# Binding an acidic face of YhbY

A helical glutamate, its charged side chain pressed against a binder leucine and tyrosine, marks this site on the ribosome assembly RNA-binding protein YhbY from a Coxiellaceae bacterium. All structures and binding changes here are computed, not measured.

Target sequence: MNKHELLELRRECHHLKPVIWLGNQGYTDAVAAEIERALDSHELIKIKVNTADKAERDSLANHLCESHHAELIQRIGQTVCIYRESGDNE

Starting 68-residue minibinder: SQETRDLIDEFVRLIKRDPAEGERFFAENNFDNLLILYLKRLVRVTAKHSPALVPVAKARLEAKLAAQ

The predicted pose of the binder on its target:
Amino acid sequence: MNKHELLELRRECHHLKPVIWLGNQGYTDAVAAEIERALDSHELIKIKVNTADKAERDSLANHLCESHHAELIQRIGQTVCIYRESGDNE
Amino acid sequence: SQETRDLIDEFVRLIKRDPAEGERFFAENNFDNLLILYLKRLVRVTAKHSPALVPVAKARLEAKLAAQ
């Protein structure tokens, strides 16, 4: 992804509604399955991470991208936007 | 915007289900002003599910890239 495309997605993230909310139970297998379905459906998704600790939010954002092979687009407050191309395998 | 994101998402859902339904949705809605990455998705999904729309999708992507 080039710099212009990244900047476009970062601007887009400000306008998106979150599709997944991570609550006090954190990153579970059920949440991981939801994230997989959301990436396949939308490619660019916003995830609300409801923790007060910024370091925990940053660590979780990195874990989400690594686990789901997604690019980190932007962190906005308590949300994170991640991107992955949907494959043609469907 | 959320509106253009919802538009591309709905198109992809429809064309995977039934290419004719996706093609009708494309004709009935405004696909102007999509982000480059949404246009790239449009090209990918039409190549797989509705080859008739590929030339239109590619022309939109090329026009957007040329305007940069």

Each round makes swaps in the parent, the best binder so far. Swapped residues belong to the binder, and the partners they touch belong to the target.

## Helix 3 and its neighbors

Problem 1. Binder Arg44, on helix 3, forms salt bridges with target Glu43 and Glu85. Would R44K help or hurt the interaction?

Solution. It is predicted to hurt. Lys44 keeps only the Glu43 bridge, probably because its shorter side chain and single amine cannot span both carboxylates.

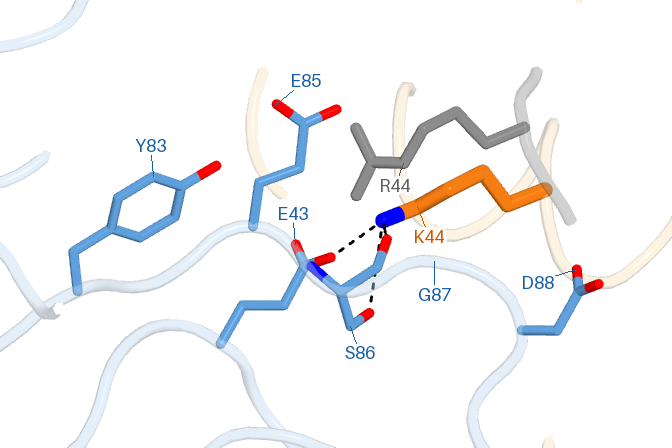
R44K, with the old side chain gray and the new one orange, near target Glu43 and Glu85 in blue. Throughout, dashed lines are the polar contacts of just the one model drawn; only those that persist from model to model count as bonds in the text.

Problem 2. Binder Leu37, on helix 3, rests against target Met1, Glu5 and Leu9. Is L37F positive, negative or null for affinity?

Solution. Null, most likely, in the prediction, so the parent stays. Phe37 keeps Leu9 but trades the others for Glu12 and Leu44, apparently an even exchange.

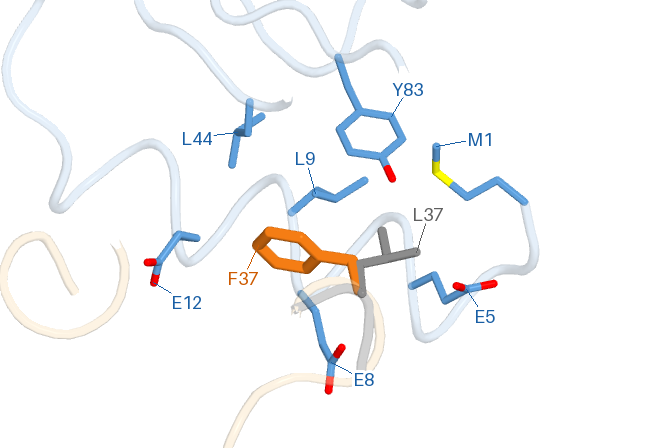
L37F among target Met1, Glu5, Leu9, Glu12 and Leu44.

Problem 3. Binder Lys16, on helix 1, has no steady partner, while Leu37 touches Met1, Glu5 and Leu9. Any binding benefit from K16L+L37Y?

Solution. None. It is a large predicted liability. Leu16 grazes Asp88 and Asn89, while Tyr37 meets Leu9 and Tyr83 and hydrogen-bonds to Glu43 and the His42 backbone. Burying a hydroxyl may cost more than these bonds repay, though either swap could be responsible.

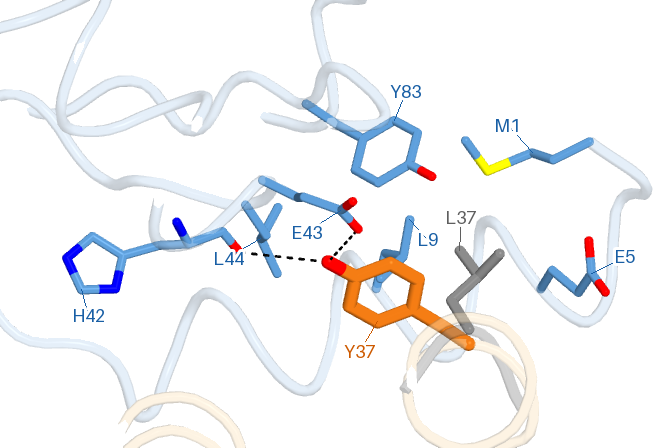
L37Y near target Leu9, His42, Glu43 and Tyr83.

Problem 4. Binder Arg5, on helix 1, lies against Leu16 and His42 and hydrogen-bonds to the Leu44 backbone. Binder Arg44 bridges Glu43 and Glu85. Would R5M+R44H help or hurt?

Solution. It is predicted to hurt badly, and no reliable complex emerges. Methionine cannot donate a side-chain hydrogen bond, and histidine is short and mostly neutral, so both may contribute.

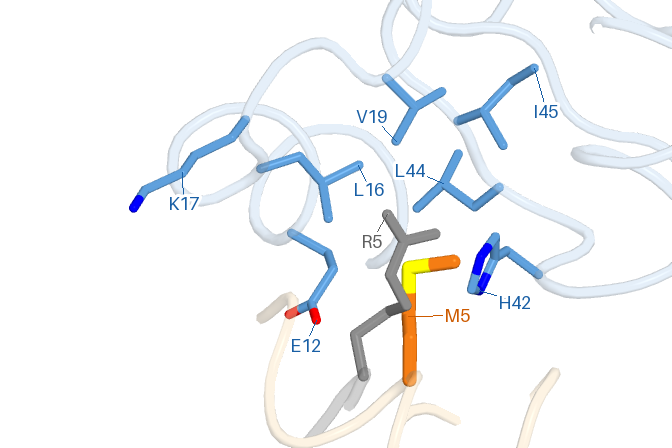
R5M near target Leu16, His42 and Leu44.

Problem 5. Binder Arg44 pairs with Glu43 and Glu85. How does R44Y alone rate for affinity?

Solution. Strongly negative, as modelled. The binder's placement becomes uncertain, plausibly because a neutral ring cannot replace a cation between acids.

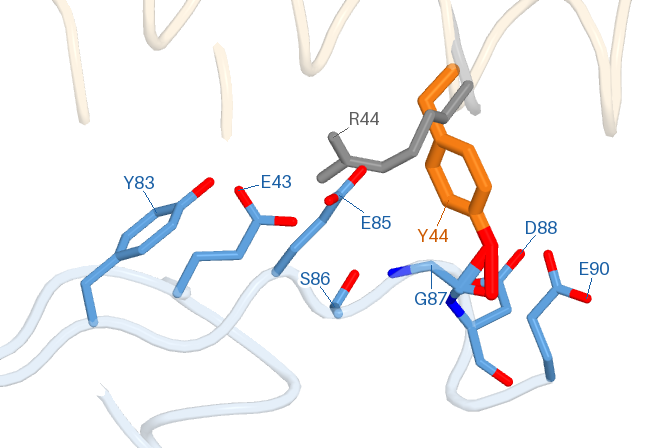
R44Y near target Glu43, Tyr83 and Glu85.

Problem 6. Any benefit from K16H+R44H, which replaces the unpartnered Lys16 and the arginine bridging Glu43 and Glu85?

Solution. None, and predicted binding falls sharply, with no dependable pose. Losing the arginine is the likelier cause, since both lone swaps there also do harm.

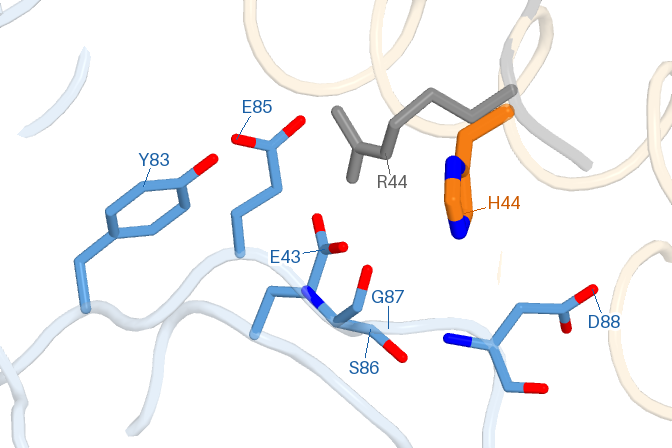
R44H near target Glu43 and Glu85.

## The loop, helix 1 and the surface around target Glu12

Problem 7. Binder Leu35, in the loop before helix 3, sits against Glu8 and Glu12. Would L35F help or hurt?

Solution. Hurt, by the prediction. Phe35 adds Leu9, but binder Ile36 loses its hold on Glu8 and binder Leu37 leaves Met1. The ring seems to displace its neighbors.

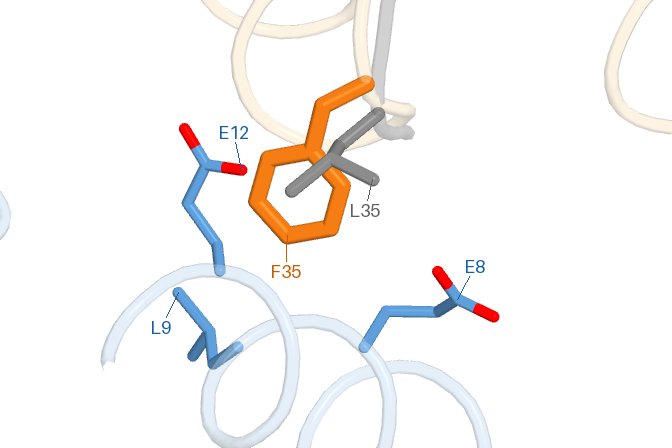
L35F against target Glu8, Leu9 and Glu12.

Problem 8. Binder Arg5 touches Leu16, His42 and the Leu44 backbone, while Lys64, on helix 4, skims Glu8. Is R5K+K64G positive, negative or null?

Solution. Negative for predicted affinity. Lys5 contacts Leu16 and bonds to the His42 and Leu44 backbones, Gly64 has no steady partner, and binder Ile36 lets go of Glu8. Glycine may loosen helix 4, but the swaps' effects cannot be separated.

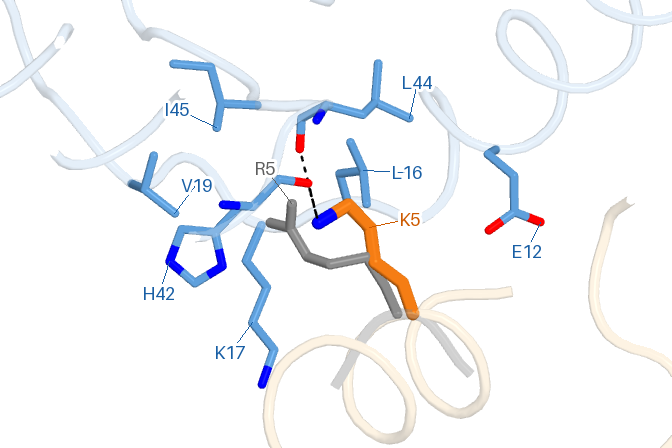
R5K near target Leu16, His42 and Leu44.

Problem 9. On helix 3, binder Tyr38 leans on and hydrogen-bonds to Glu12, and Lys48 bonds to the Asp88 and Glu90 backbones. Any benefit from Y38R+K48Y?

Solution. None. The computed penalty is large, and no trustworthy pose remains to explain it. Offering Glu12 a cation is apparently not enough in this pairing.

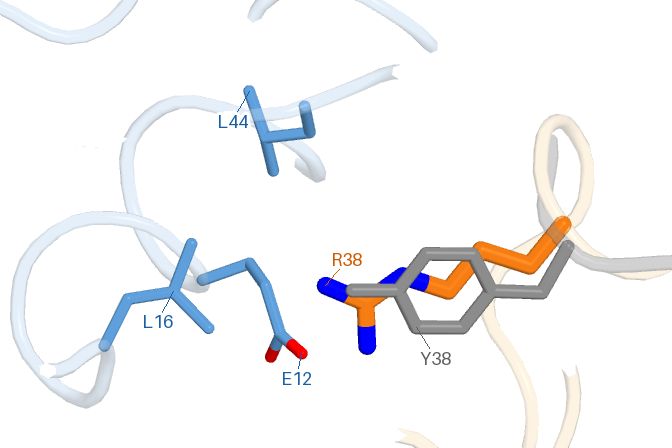
Y38R laid onto the parent's pose, near target Glu12, Leu16 and Leu44.

Problem 10. Binder Arg5 lies along Leu16 and His42 and bonds to the Leu44 backbone. Would R5Q help or hurt?

Solution. It is predicted to help greatly, and R5Q joins the parent. Gln5 keeps Leu16 and the backbone bond but leaves His42, so contacts alone do not explain the gain. A neutral amide may make that bond at a lower cost in shed water than a charged group.

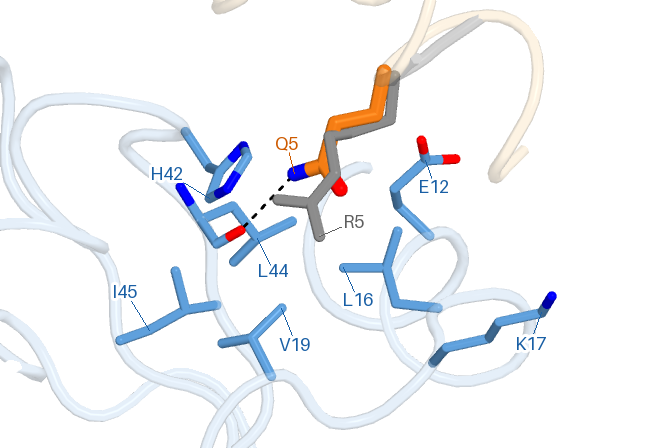
R5Q near target Leu16, Lys17, His42 and Leu44.

Problem 11. Binder Leu35 covers Glu8 and Glu12, and Tyr38 bonds to Glu12. How does L35G+Y38W rate?

Solution. Negative for modelled affinity. Gly35 only brushes Glu8, and Trp38 turns to Glu43 and Leu44. Both withdraw from Glu12, and either retreat could account for the loss.

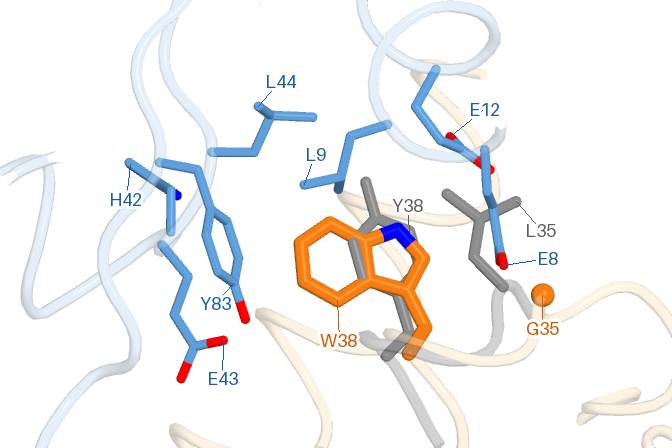
L35G+Y38W near target Glu8, Glu12, Glu43 and Leu44.

Problem 12. In the Gln5 parent, Leu35 still touches Glu8 and Glu12. Any benefit from L35F here?

Solution. None. It is again a predicted liability. Phe35 keeps both partners, but binder Ile36 loses Glu5 and Leu37 loses Met1, suggesting crowding once more.

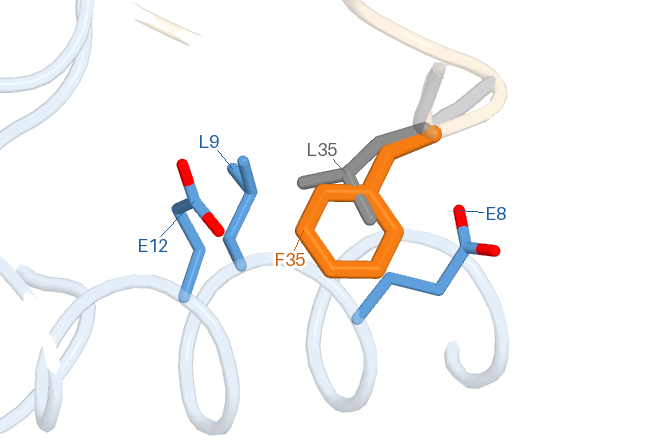
L35F beside target Glu8, Leu9 and Glu12.

Problem 13. Binder Tyr38 offers Glu12 both a ring and a hydrogen bond. Would Y38Q help or hurt?

Solution. It is expected to hurt severely, and the binder cannot be placed with confidence. Glutamine can also hydrogen-bond, so tyrosine's reach and rigid surface probably matter.

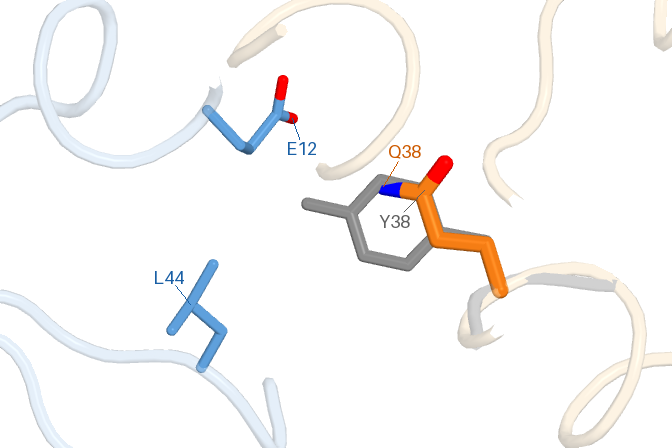
Y38Q laid onto the parent's pose, near target Glu12 and Leu44.

## Along helix 3, from the target's tail to its first helix

Problem 14. Binder Tyr38 holds Glu12, while Lys48 now rests on Asn89 and bonds to the Glu90 backbone. Is Y38K+K48N positive, negative or null?

Solution. Strongly negative in the prediction, with no reliable complex. Losing Tyr38 could suffice, as round 13 suggests, so the effect of K48N remains unknown.

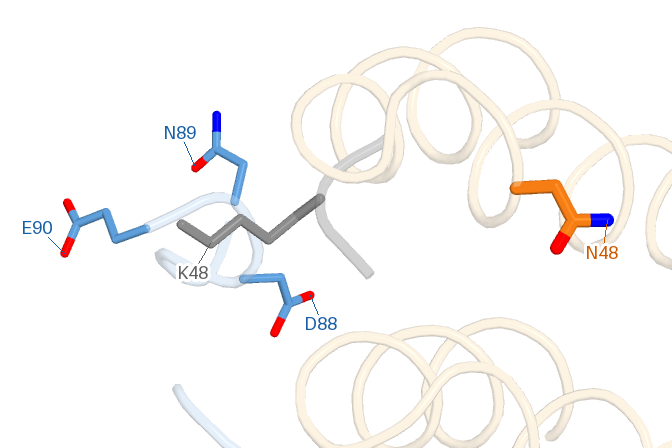
K48N laid onto the parent's pose, near target Asp88, Asn89 and Glu90.

Problem 15. Binder Leu37 now touches Tyr83 as well as Met1, Glu5 and Leu9. Any benefit from L37F in this parent?

Solution. None. This time it is a predicted liability. Phe37 again exchanges Met1 and Glu5 for Glu12 and Leu44, and binder Lys64 loses a salt bridge to Glu8. This parent may simply have more to lose from the shift.

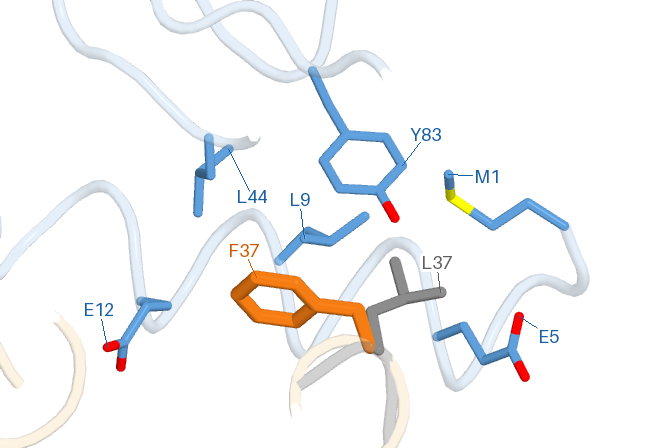
L37F among target Leu9, Glu12, Leu44 and Tyr83.

Problem 16. Binder Leu35 meets Glu8 and Glu12, while Thr46, on helix 3, has no lasting target contact. Would L35Y+T46S help or hurt?

Solution. Hurt, and greatly, as computed. Tyr35 keeps both partners, Ser46 gains none, and binder Leu37 loses Met1. A ring at 35 is again suspect, but these small changes do not explain so large a drop.

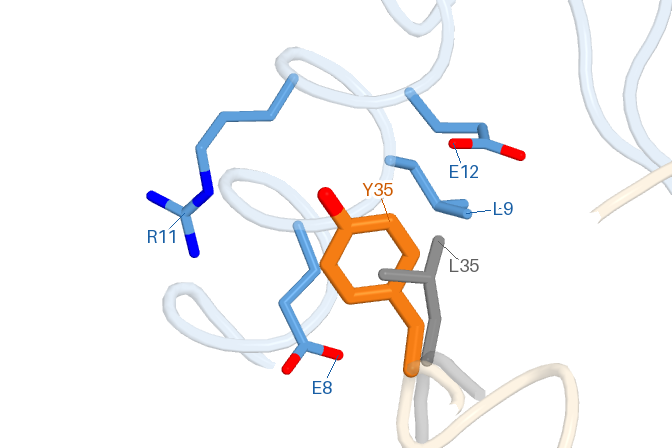
L35Y near target Glu8, Arg11 and Glu12.

Problem 17. Binder Tyr38 bonds to Glu12. Arg41, on helix 3, bonds to the Asp40 and Ser41 backbones and forms salt bridges with Glu43 and Asp88. How does Y38F+R41K rate?

Solution. Strongly negative for predicted affinity. Phe38 scarcely reaches Glu12, and Lys41 keeps only the Ser41 bond and packing against Glu43. Both swaps look conservative, yet each removes hydrogen-bond donors, and either could be costly.

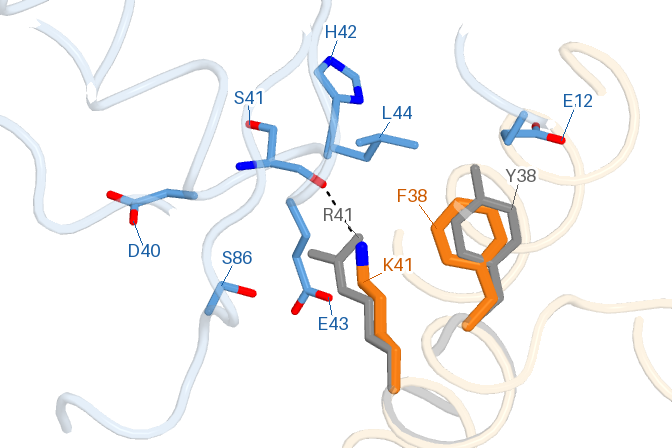
Y38F+R41K near target Glu12, Asp40, Ser41 and Glu43.

Problem 18. Binder Ile36, at the start of helix 3, touches Glu5 and Glu8 and bonds to Glu8 through its own backbone. Arg41 engages Asp40, Ser41, Glu43 and Asp88. Any benefit from I36L+R41Q?

Solution. None. It is a large modelled liability and leaves the pose unresolved. Loss of the arginine's network is a plausible cause, although I36L is not tested alone.

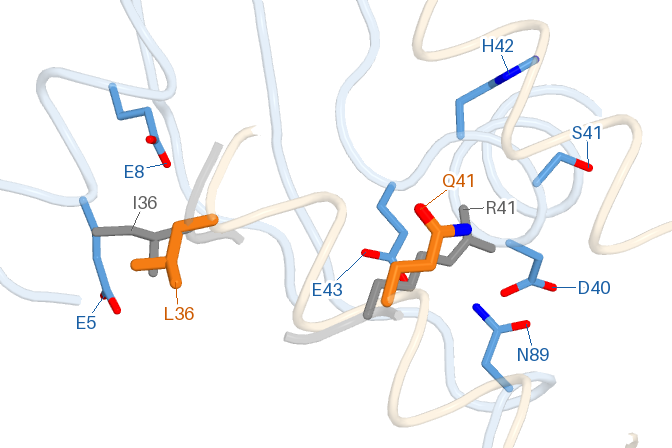
I36L+R41Q near target Glu5, Glu8, Asp40, Ser41 and Glu43.

Problem 19. Binder Thr4, on helix 1, just grazes Glu12, while Ile36 lies against Glu5 and Glu8. Would T4R+I36S help or hurt?

Solution. It is predicted to help, and both swaps are kept. Arg4 forms a salt bridge with Glu12, which loses its hydrogen bonds to binder Ser1 and Tyr38. Ser36 holds Glu8 through both backbone and hydroxyl. Polar partners seem to suit these acids, but neither swap can take sole credit.

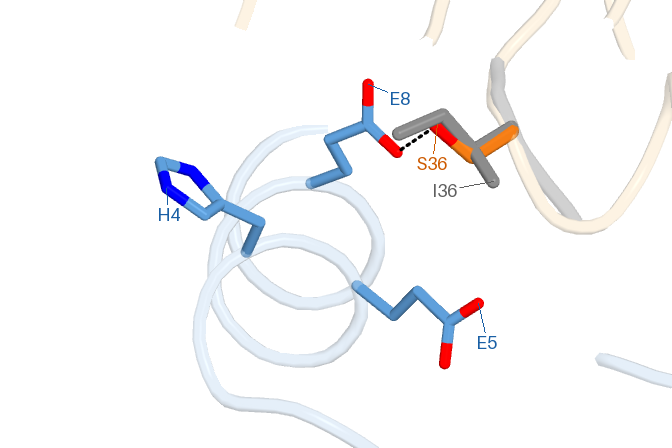
I36S near target His4, Glu5 and Glu8.

## The whole interface

The best design is T4R+R5Q+I36S, with a confidently modelled interface and far better predicted binding than the start.

Final sequence: SQERQDLIDEFVRLIKRDPAEGERFFAENNFDNLLSLYLKRLVRVTAKHSPALVPVAKARLEAKLAAQ

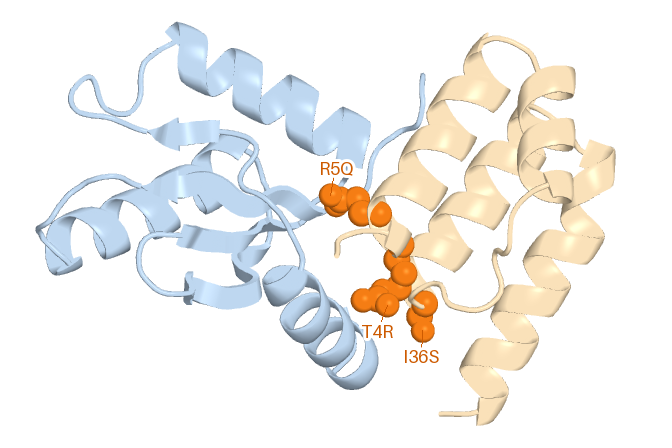
The final complex, with the target pale blue, the binder pale orange and the side chains changed by T4R+R5Q+I36S as orange spheres.

The predictions favor arginines facing the target's acidic cluster of Glu43, Glu85 and Asp88. The case is direct at binder position 44, where even lysine falls short, and rests on paired swaps at 41. Beside target Leu16 and the Leu44 backbone, they instead favor neutral glutamine at binder position 5, the clearest single gain.

Along the target's first helix, they favor binder Arg4 and Ser36 together as partners for Glu12 and Glu8, with leucines at 35 and 37 for packing. They also favor keeping Tyr38, even though its hydrogen bond is absent from the final model. They argue against aromatic rings at 35 or 37, against shortening the helix 3 arginines, and against assuming that an acidic surface wants positive charge everywhere.